The surface this binder covers, on the PH domain of Arabidopsis thaliana phospholipase D zeta 2, is a patch of beta strands rich in leucine, valine and other hydrophobic side chains, bordered by loops carrying lysines and aspartates. The binder is a helical miniprotein of 87 residues.

Target sequence: SKMKEGYVTVKHLRDVPGSDGVRCCLPTHCLGFFGTSWTKVWAVLKPGFLALLEDPFSGKLLDIMVFDTLGLQGTKESSEQPRLAEQVKEHNPLRFGFKVTSGDRTVRLRTTSSRKVKEWVKAVDEAGC

Starting binder: NSLIDFLKFLFKDLKAQVFELSYGKKSPKEAEEEYQKVKNGIPSVIYDKNLSIDEKAEKVDKLLKPYLPKSIRKSIKKLTKIFLKNQ

Predicted starting complex, target first:
């Protein structure tokens, strides 16, 4: 079953299949790395994970983030639980960002309105319960 | 249930990846055979009662290595272990 899906843009670039994450060493590629573009992707949120697809039709998997369903990571004697998603303040007021965190990995995302950011943040928190 | 949803995404992506990587290098029949080998191999590993959870995760990772980048495979390995531990 699906909890939420839709287009978002993501700041994270996918590694080449089979390369085991070989990093770019050329100046042009390294400059592109520092100027990483935002890519339009189809996000599918399900209980326990967020999948990022190239589009809703081909289904090519670009990224997947797995949530800890127990919530024990980062939860200690504090009254606050670690957040899986939160809104991010954008310098450009026409951009509406949020981030999703799983363990030590964080992915930056954007959508088309502040309302949609709040909807995604709420949905991700629910998927991680 | 979440494993079933995960497998749906995995198999759809795997078929596309196998055929994309085979284009101009292998016949459509050879590409289909390669896809079926990976597709059938994953459930065979997951349901093999002779393998530990860690062995299952490593074998699934080996099957996916030619097709998926390390960052995605790390997430898949984590999800596989979580699912198997909750069995």
């Amino acid at each position: 079953s699906k909890m939420k899906e839709g287009y978002v843009t993501v700041k994270h670039l996918r590694d080449v299949p089979g390369s085991d994450g070989v990093r770019c060493c050329l100046p042009t590629h390294c400059l592109g790395f520092f100027g990483t573009s935002w890519t339009k992707v189809w996000a599918v949120l399900k209980p326990g994970f967020l999948a990022l697809l190239e589009d809703p039709f081909s289904g090519k998997l670009l990224d997947i983030m797995v949530f800890d369903t127990l919530g024990l990571q980062g939860t200690k004697e504090s009254s606050e639980q670690p957040r899986l998603a939160e809104q991010v303040k954008e310098h450009n007021p026409l951009r509406f960002g949020f981030k999703v965190t799983s363990g030590d990995r964080t992915v930056r995302l954007r959508t088309t309105s502040s309302r949609k950011v709040k909807e995604w943040v709420k949905a991700v928190d629910e998927a991680g319960c | 249930n979440s494993l079933i949803d995960f497998l749906k995404f995995l198999f759809k992506d795997l078929k596309a990846q196998v055929f994309e990587l085979s284009y101009g290098k292998k016949s459509p029949k050879e590409a289909e055979e390669e896809y079926q080998k990976v597709k059938n191999g994953i459930p065979s590993v997951i349901y093999d009662k002779n393998l530990s959870i860690d062995e299952k995760a490593e074998k699934v990772d080996k099957l996916l290595k030619p097709y998926l980048p390390k960052s995605i495979r790390k997430s898949i390995k984590k999800l596989t272990k979580i699912f198997l531990k909750n069995q």

All the structures and outcomes here are computed from models of the interface, with nothing measured.

At the start, Phe6 and Phe9 of binder helix 1 rest against target Phe49, Ile64 and Leu53, while helix 4 runs along the target from Leu61 to Val66. Each variant is made from, and compared with, the best design so far, which I'll call the working design.

The first variant is Q17Y/I72W. Binder Gln17, in helix 1, grazes target Pro17 and Lys60, and Ile72, in helix 4, sits against target Leu61 and Asp63. The predicted effect on binding is detrimental. The model can't place the binder reliably; two large aromatics may crowd the interface, but neither can be blamed separately.

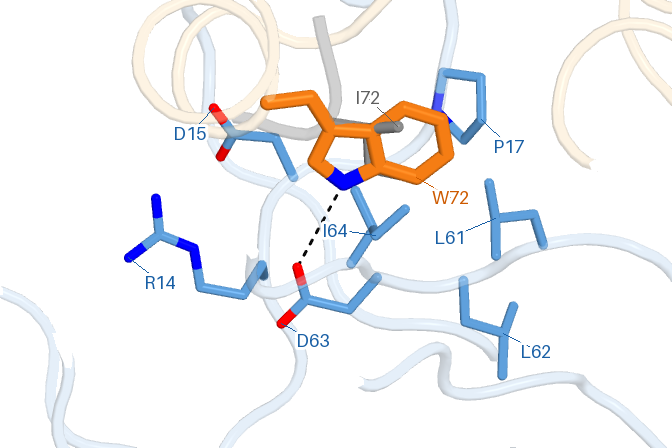
I72W, with the old side chain in gray, the new one in orange, and target residues including Leu61, Asp63 and Ile64 in blue. These views use one predicted model apiece and draw its polar contacts as dashes; the description keeps to bonds found in a majority of the models.

K12E/Q17Y pairs the same tyrosine with a charge reversal in helix 1, where Lys12 hydrogen-bonds to the backbone of target Phe57 and touches Gly59. The expected effect on affinity is unfavorable, and again no dependable pose emerges. Tyr17 is common to both variants, which makes it a suspect, though it is never tested alone.

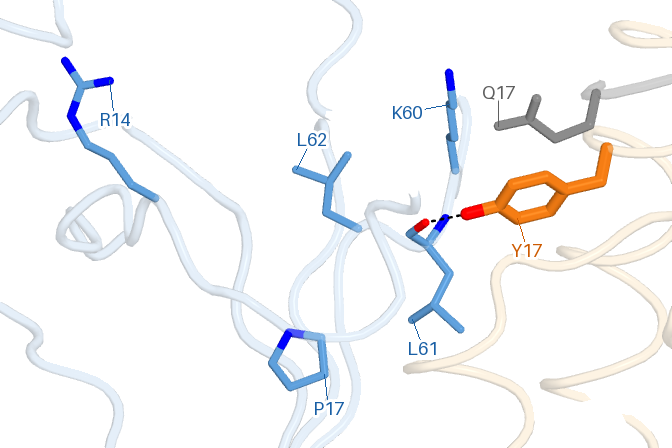
Q17Y, near target Pro17, Lys60 and Leu61.

F9A/K12S shortens both that lysine and binder Phe9, whose ring lies on target Leu53. With these changes, the binder is predicted to bind less strongly. Its position becomes uncertain. Alanine would cover far less hydrophobic surface than phenylalanine, although losing the lysine could matter too.

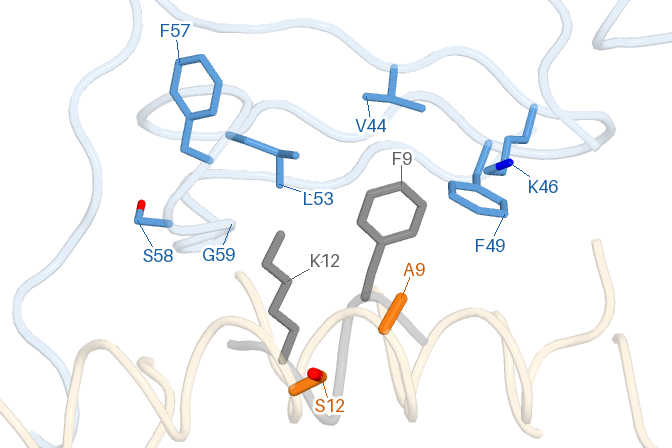
F9A/K12S laid onto the earlier design's pose, with target Phe49, Leu53, Phe57 and Gly59 among the residues shown.

R73I replaces a helix 4 arginine that forms a salt bridge with target Asp20. In short, predicted binding stays about level. Ile73 finds no lasting partner. Binder Ser2 gains a hydrogen bond to the backbone of target Pro47, while binder Asp5 and Glu20 lose their links to target Ser1 and Lys60, respectively. The arginine's bridge looks dispensable, but with no gain, the change isn't kept.

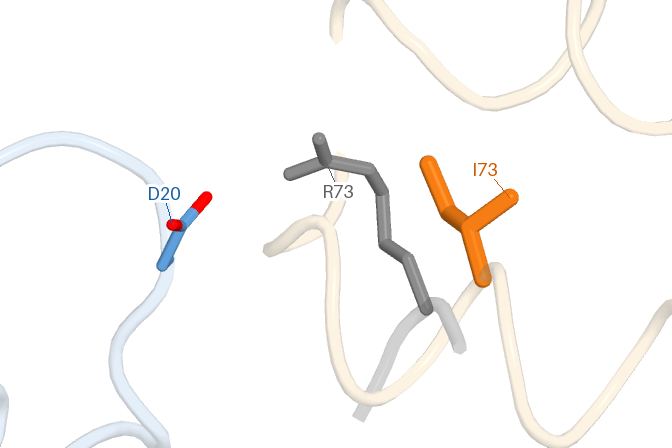
R73I, beside target Asp20.

E20A removes the helix 1 glutamate that pairs with target Lys60. My read of the prediction is a probable loss in affinity. There is no trustworthy pose to inspect. The missing charge pair is a tempting explanation, but R73I loses that bridge at no net cost, so the glutamate may contribute something more.

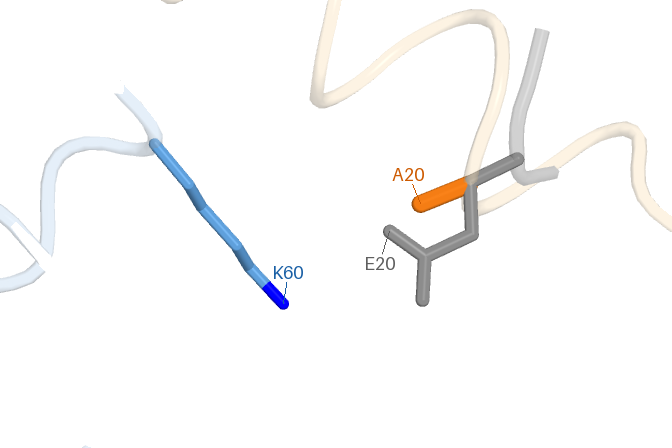
E20A, beside target Lys60.

P66N alters a binder loop, where the proline only brushes target Pro17 and Gly18. Compared with the working design, it is predicted to preserve affinity. Asn66 makes no consistent contact, suggesting that this position is peripheral. The working design keeps its proline.

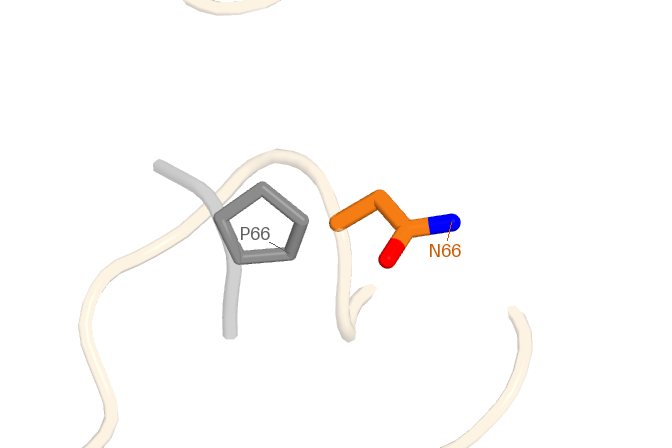
P66N, with no target residue close enough to be drawn.

K12Q/R73Y removes two positive charges from the binder: the lysine that reaches the backbone of target Phe57 and the arginine paired with target Asp20. The computed effect on binding is detrimental, and the docking becomes unreliable. Since isoleucine is tolerated at binder position 73, I suspect either the tyrosine's bulk or the change at position 12.

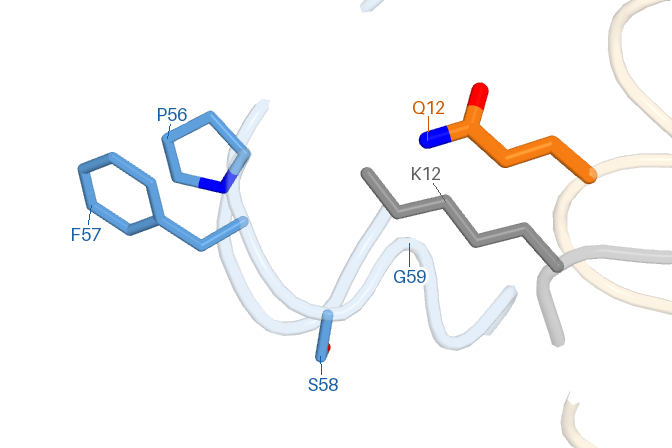
K12Q, by target Pro56, Phe57, Ser58 and Gly59.

K65G/N86Q changes Lys65 in helix 3, another salt-bridge partner of target Asp20, and Asn86 in helix 4, which skims target Thr69. No real effect on affinity is expected. Neither new residue holds a contact. Binder Ile76 now meets target Ile64, while binder Phe6, Lys12 and Asp13 give up some of their interactions. Pairing with target Asp20 again seems to matter little, and the changes aren't carried forward.

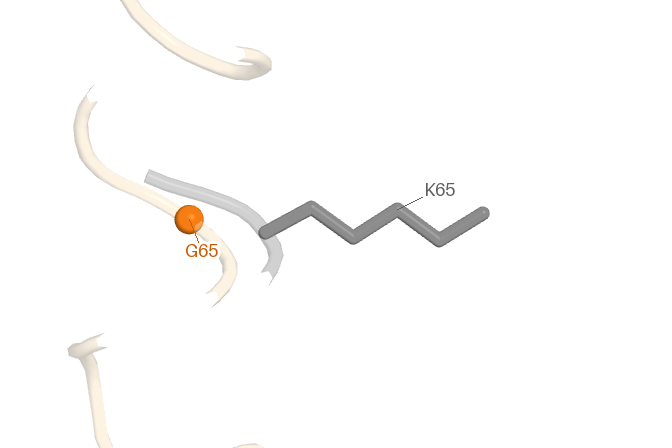
K65G, with the old binder laid onto the new pose and no target residue near enough to draw.

R73K/K78R swaps basic residues in helix 4, where Arg73 pairs with target Asp20 and Lys78 leans on target Val66. Carrying both, the binder is modelled as binding less strongly. It has no well-defined placement, and the contacts don't explain why. Net charge is unchanged, so side-chain shape may be involved.

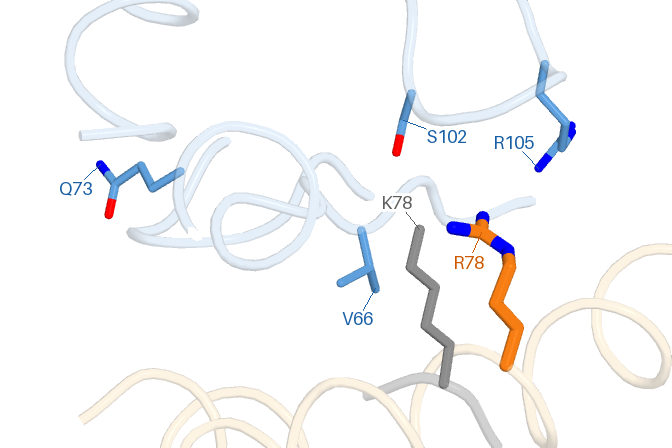
K78R, with target Val66, Gln73, Ser102 and Arg105.

S75H puts a ring in place of a helix 4 serine that nestles against target Ile64 and hydrogen-bonds to its backbone. The predicted direction for binding is downward. The model finds no convincing arrangement. A serine reaching the target's backbone implies a close approach, probably too close for histidine.

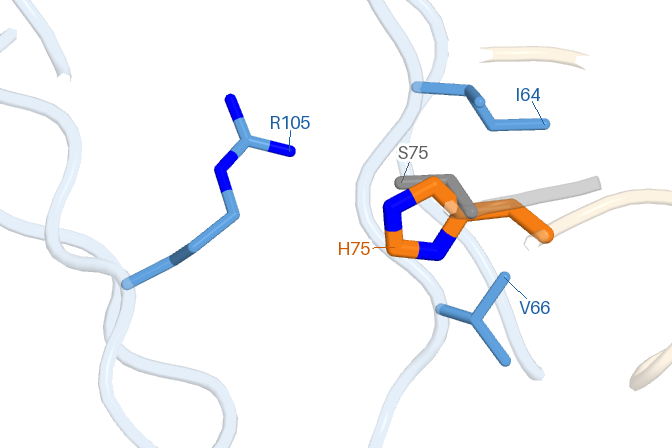
S75H, facing target Ile64, Val66 and Arg105.

K12H/S75F changes two binder residues that bond to the target's backbone, Lys12 at Phe57 and Ser75 at Ile64. I read this prediction as a likely loss in affinity. The pose is unresolved. Phenylalanine is bulky and has no hydroxyl, which fits the S75H result, but His12 may share the responsibility.

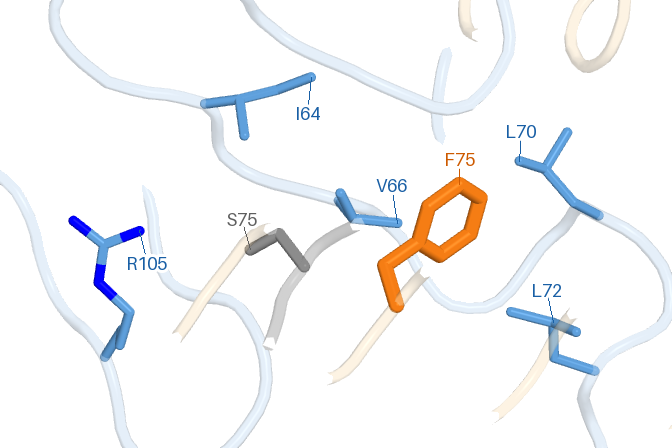
S75F, among target Ile64, Val66, Leu70, Leu72 and Arg105.

Q17N/R73H shortens the binder glutamine lying lightly against target Pro17 and Lys60, and replaces the arginine bridging to target Asp20. Relative to the working design, the pair is predicted to reduce affinity. Without a reliable model of the complex, the cause remains open. The working design is still the starting sequence.

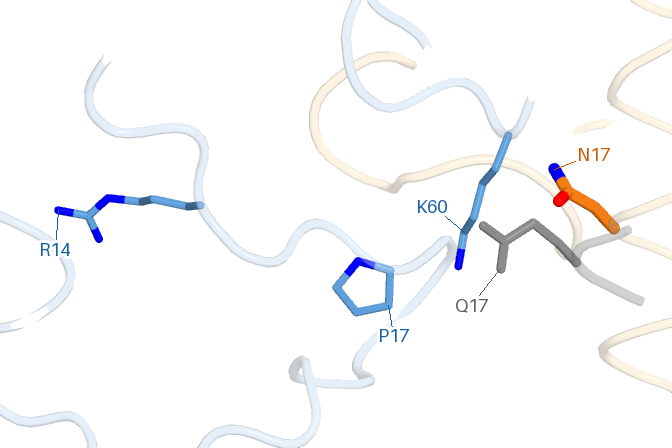
Q17N, near target Arg14, Pro17 and Lys60.

D13M replaces a helix 1 aspartate that lies against target Lys60 and Leu61 and hydrogen-bonds to the Leu61 backbone. The predicted effect on binding is strongly favorable, and this becomes the working design. Met13 rests on target Leu61 and the binder shifts: its Ala16, Glu20 and Leu79 gain packing against target Gly59, Lys60 and Ile64, respectively, while its Phe6 leaves target Ile64 and its Phe9 leaves target Leu53. Stripping water from a carboxylate is costly, so an uncharged side chain beside the leucine probably more than repays the lost hydrogen bond.

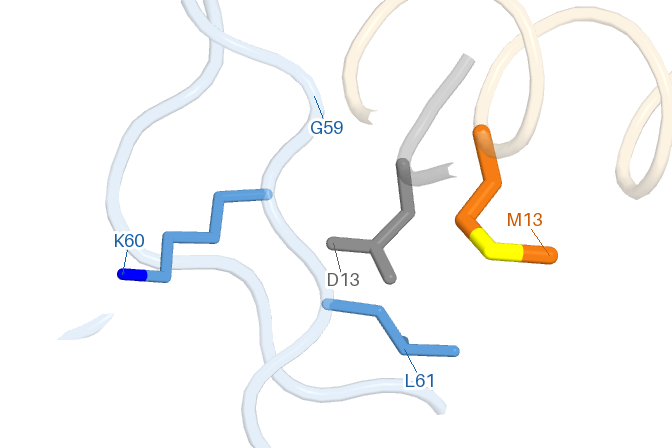
D13M, against target Gly59, Lys60 and Leu61.

S75I, made with Met13 in place, puts a branched hydrophobic residue where the binder's serine bonds to the backbone of target Ile64. The expected effect on affinity is severely detrimental. No credible pose remains. As with histidine and phenylalanine, the likely trouble is extra bulk together with loss of the hydroxyl, despite the greasy surroundings.

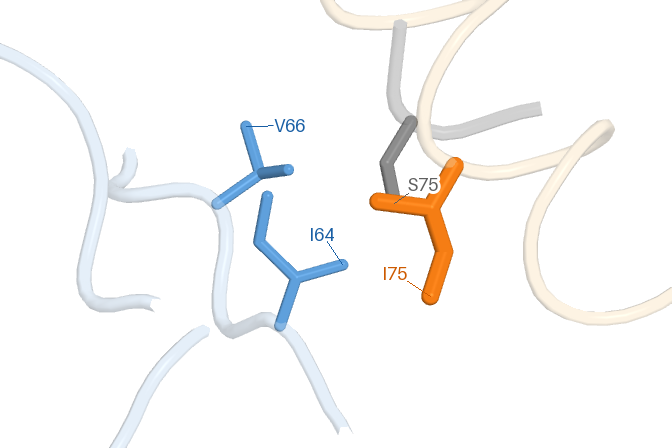
S75I, next to target Ile64 and Val66.

L79F enlarges a helix 4 leucine seated among target Phe49, Ile64 and Val66. With this change, the binder is predicted to hold the target less tightly. The pose shifts, bringing Phe79 onto target Leu70 and the binder's N-terminus to target Leu70 and Gly71. Binder Phe83 comes off target Phe49, and binder Asp5 and Glu20 also lose interactions. The ring probably doesn't fit the leucine's seat, and Leu79 stays.

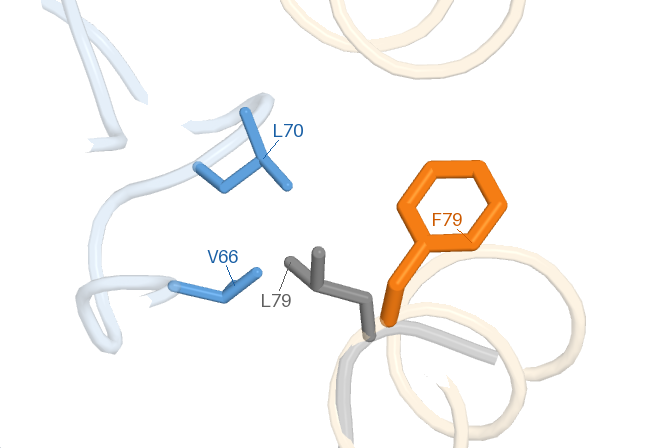
L79F, with the old binder laid onto the new pose, beside target Val66 and Leu70.

S2N/M13H makes two changes in helix 1, at Ser2, which has no regular partner, and at Met13, which touches target Leu61. Predicted binding moves upward, and both are kept. Asn2 just reaches target Ser1 and Pro47. His13 fits against target Leu53, Ser58 and Leu61 and hydrogen-bonds to the Gly59 backbone. Binder Phe9 picks up target Val44, Leu53 and Leu61, although binder Ala16 loses target Gly59 and Leu79 loses target Ile64. A neutral histidine could supply both packing and a hydrogen bond without aspartate's charge, but no variant separates its contribution from Asn2's.

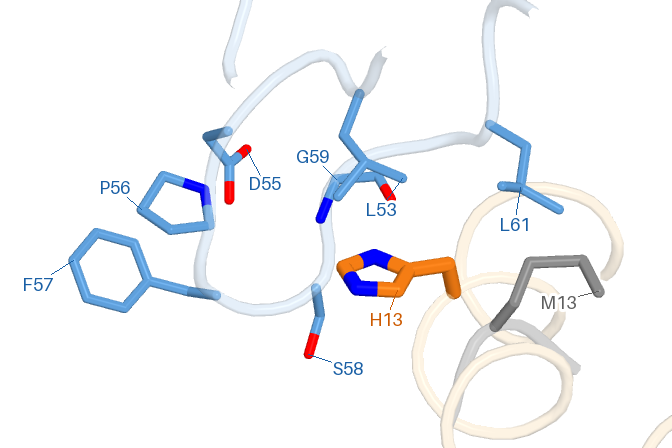
M13H, with target residues including Leu53, Ser58, Gly59 and Leu61.

That variant is the best overall. It differs from the start by S2N/D13H, is predicted to bind far better, and has a confidently modelled interface.

Final binder: NNLIDFLKFLFKHLKAQVFELSYGKKSPKEAEEEYQKVKNGIPSVIYDKNLSIDEKAEKVDKLLKPYLPKSIRKSIKKLTKIFLKNQ

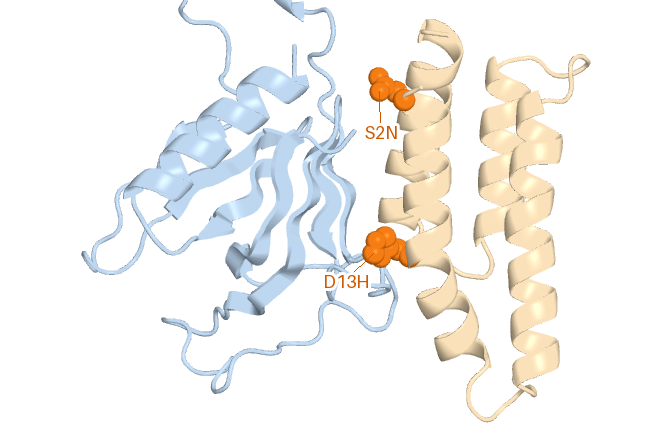
The final complex, with the target in pale blue, the binder in pale orange, and the side chains changed by S2N/D13H as orange spheres.

For this target, the predictions favor hydrophobic side chains over the strands. In the final model, binder Phe9 spans the patch around target Val44, Phe49, Leu53 and Leu61. Binder Phe6, Leu79 and Phe83 gather around target Phe49, and binder Ile72 and Ile76 cover target Ile64. Binder position 13 does better without a negative charge, as methionine or, alongside Asn2, histidine. Position 75 favors a small serine that can bond to the backbone of target Ile64. At the rim, the model pairs binder Glu20 with target Lys60 and binder Lys78 with target Asp68, and bonds binder Gln17 to the backbone of target Leu61.

The predictions argue against bulk at binder position 75, phenylalanine at 79 and trimming Glu20 to alanine. Changes at 9, 12, 17, 72 and 78 are tested only in pairs, so those warnings are softer. Binder Pro66, and either salt bridge to target Asp20 taken singly, appear to matter little.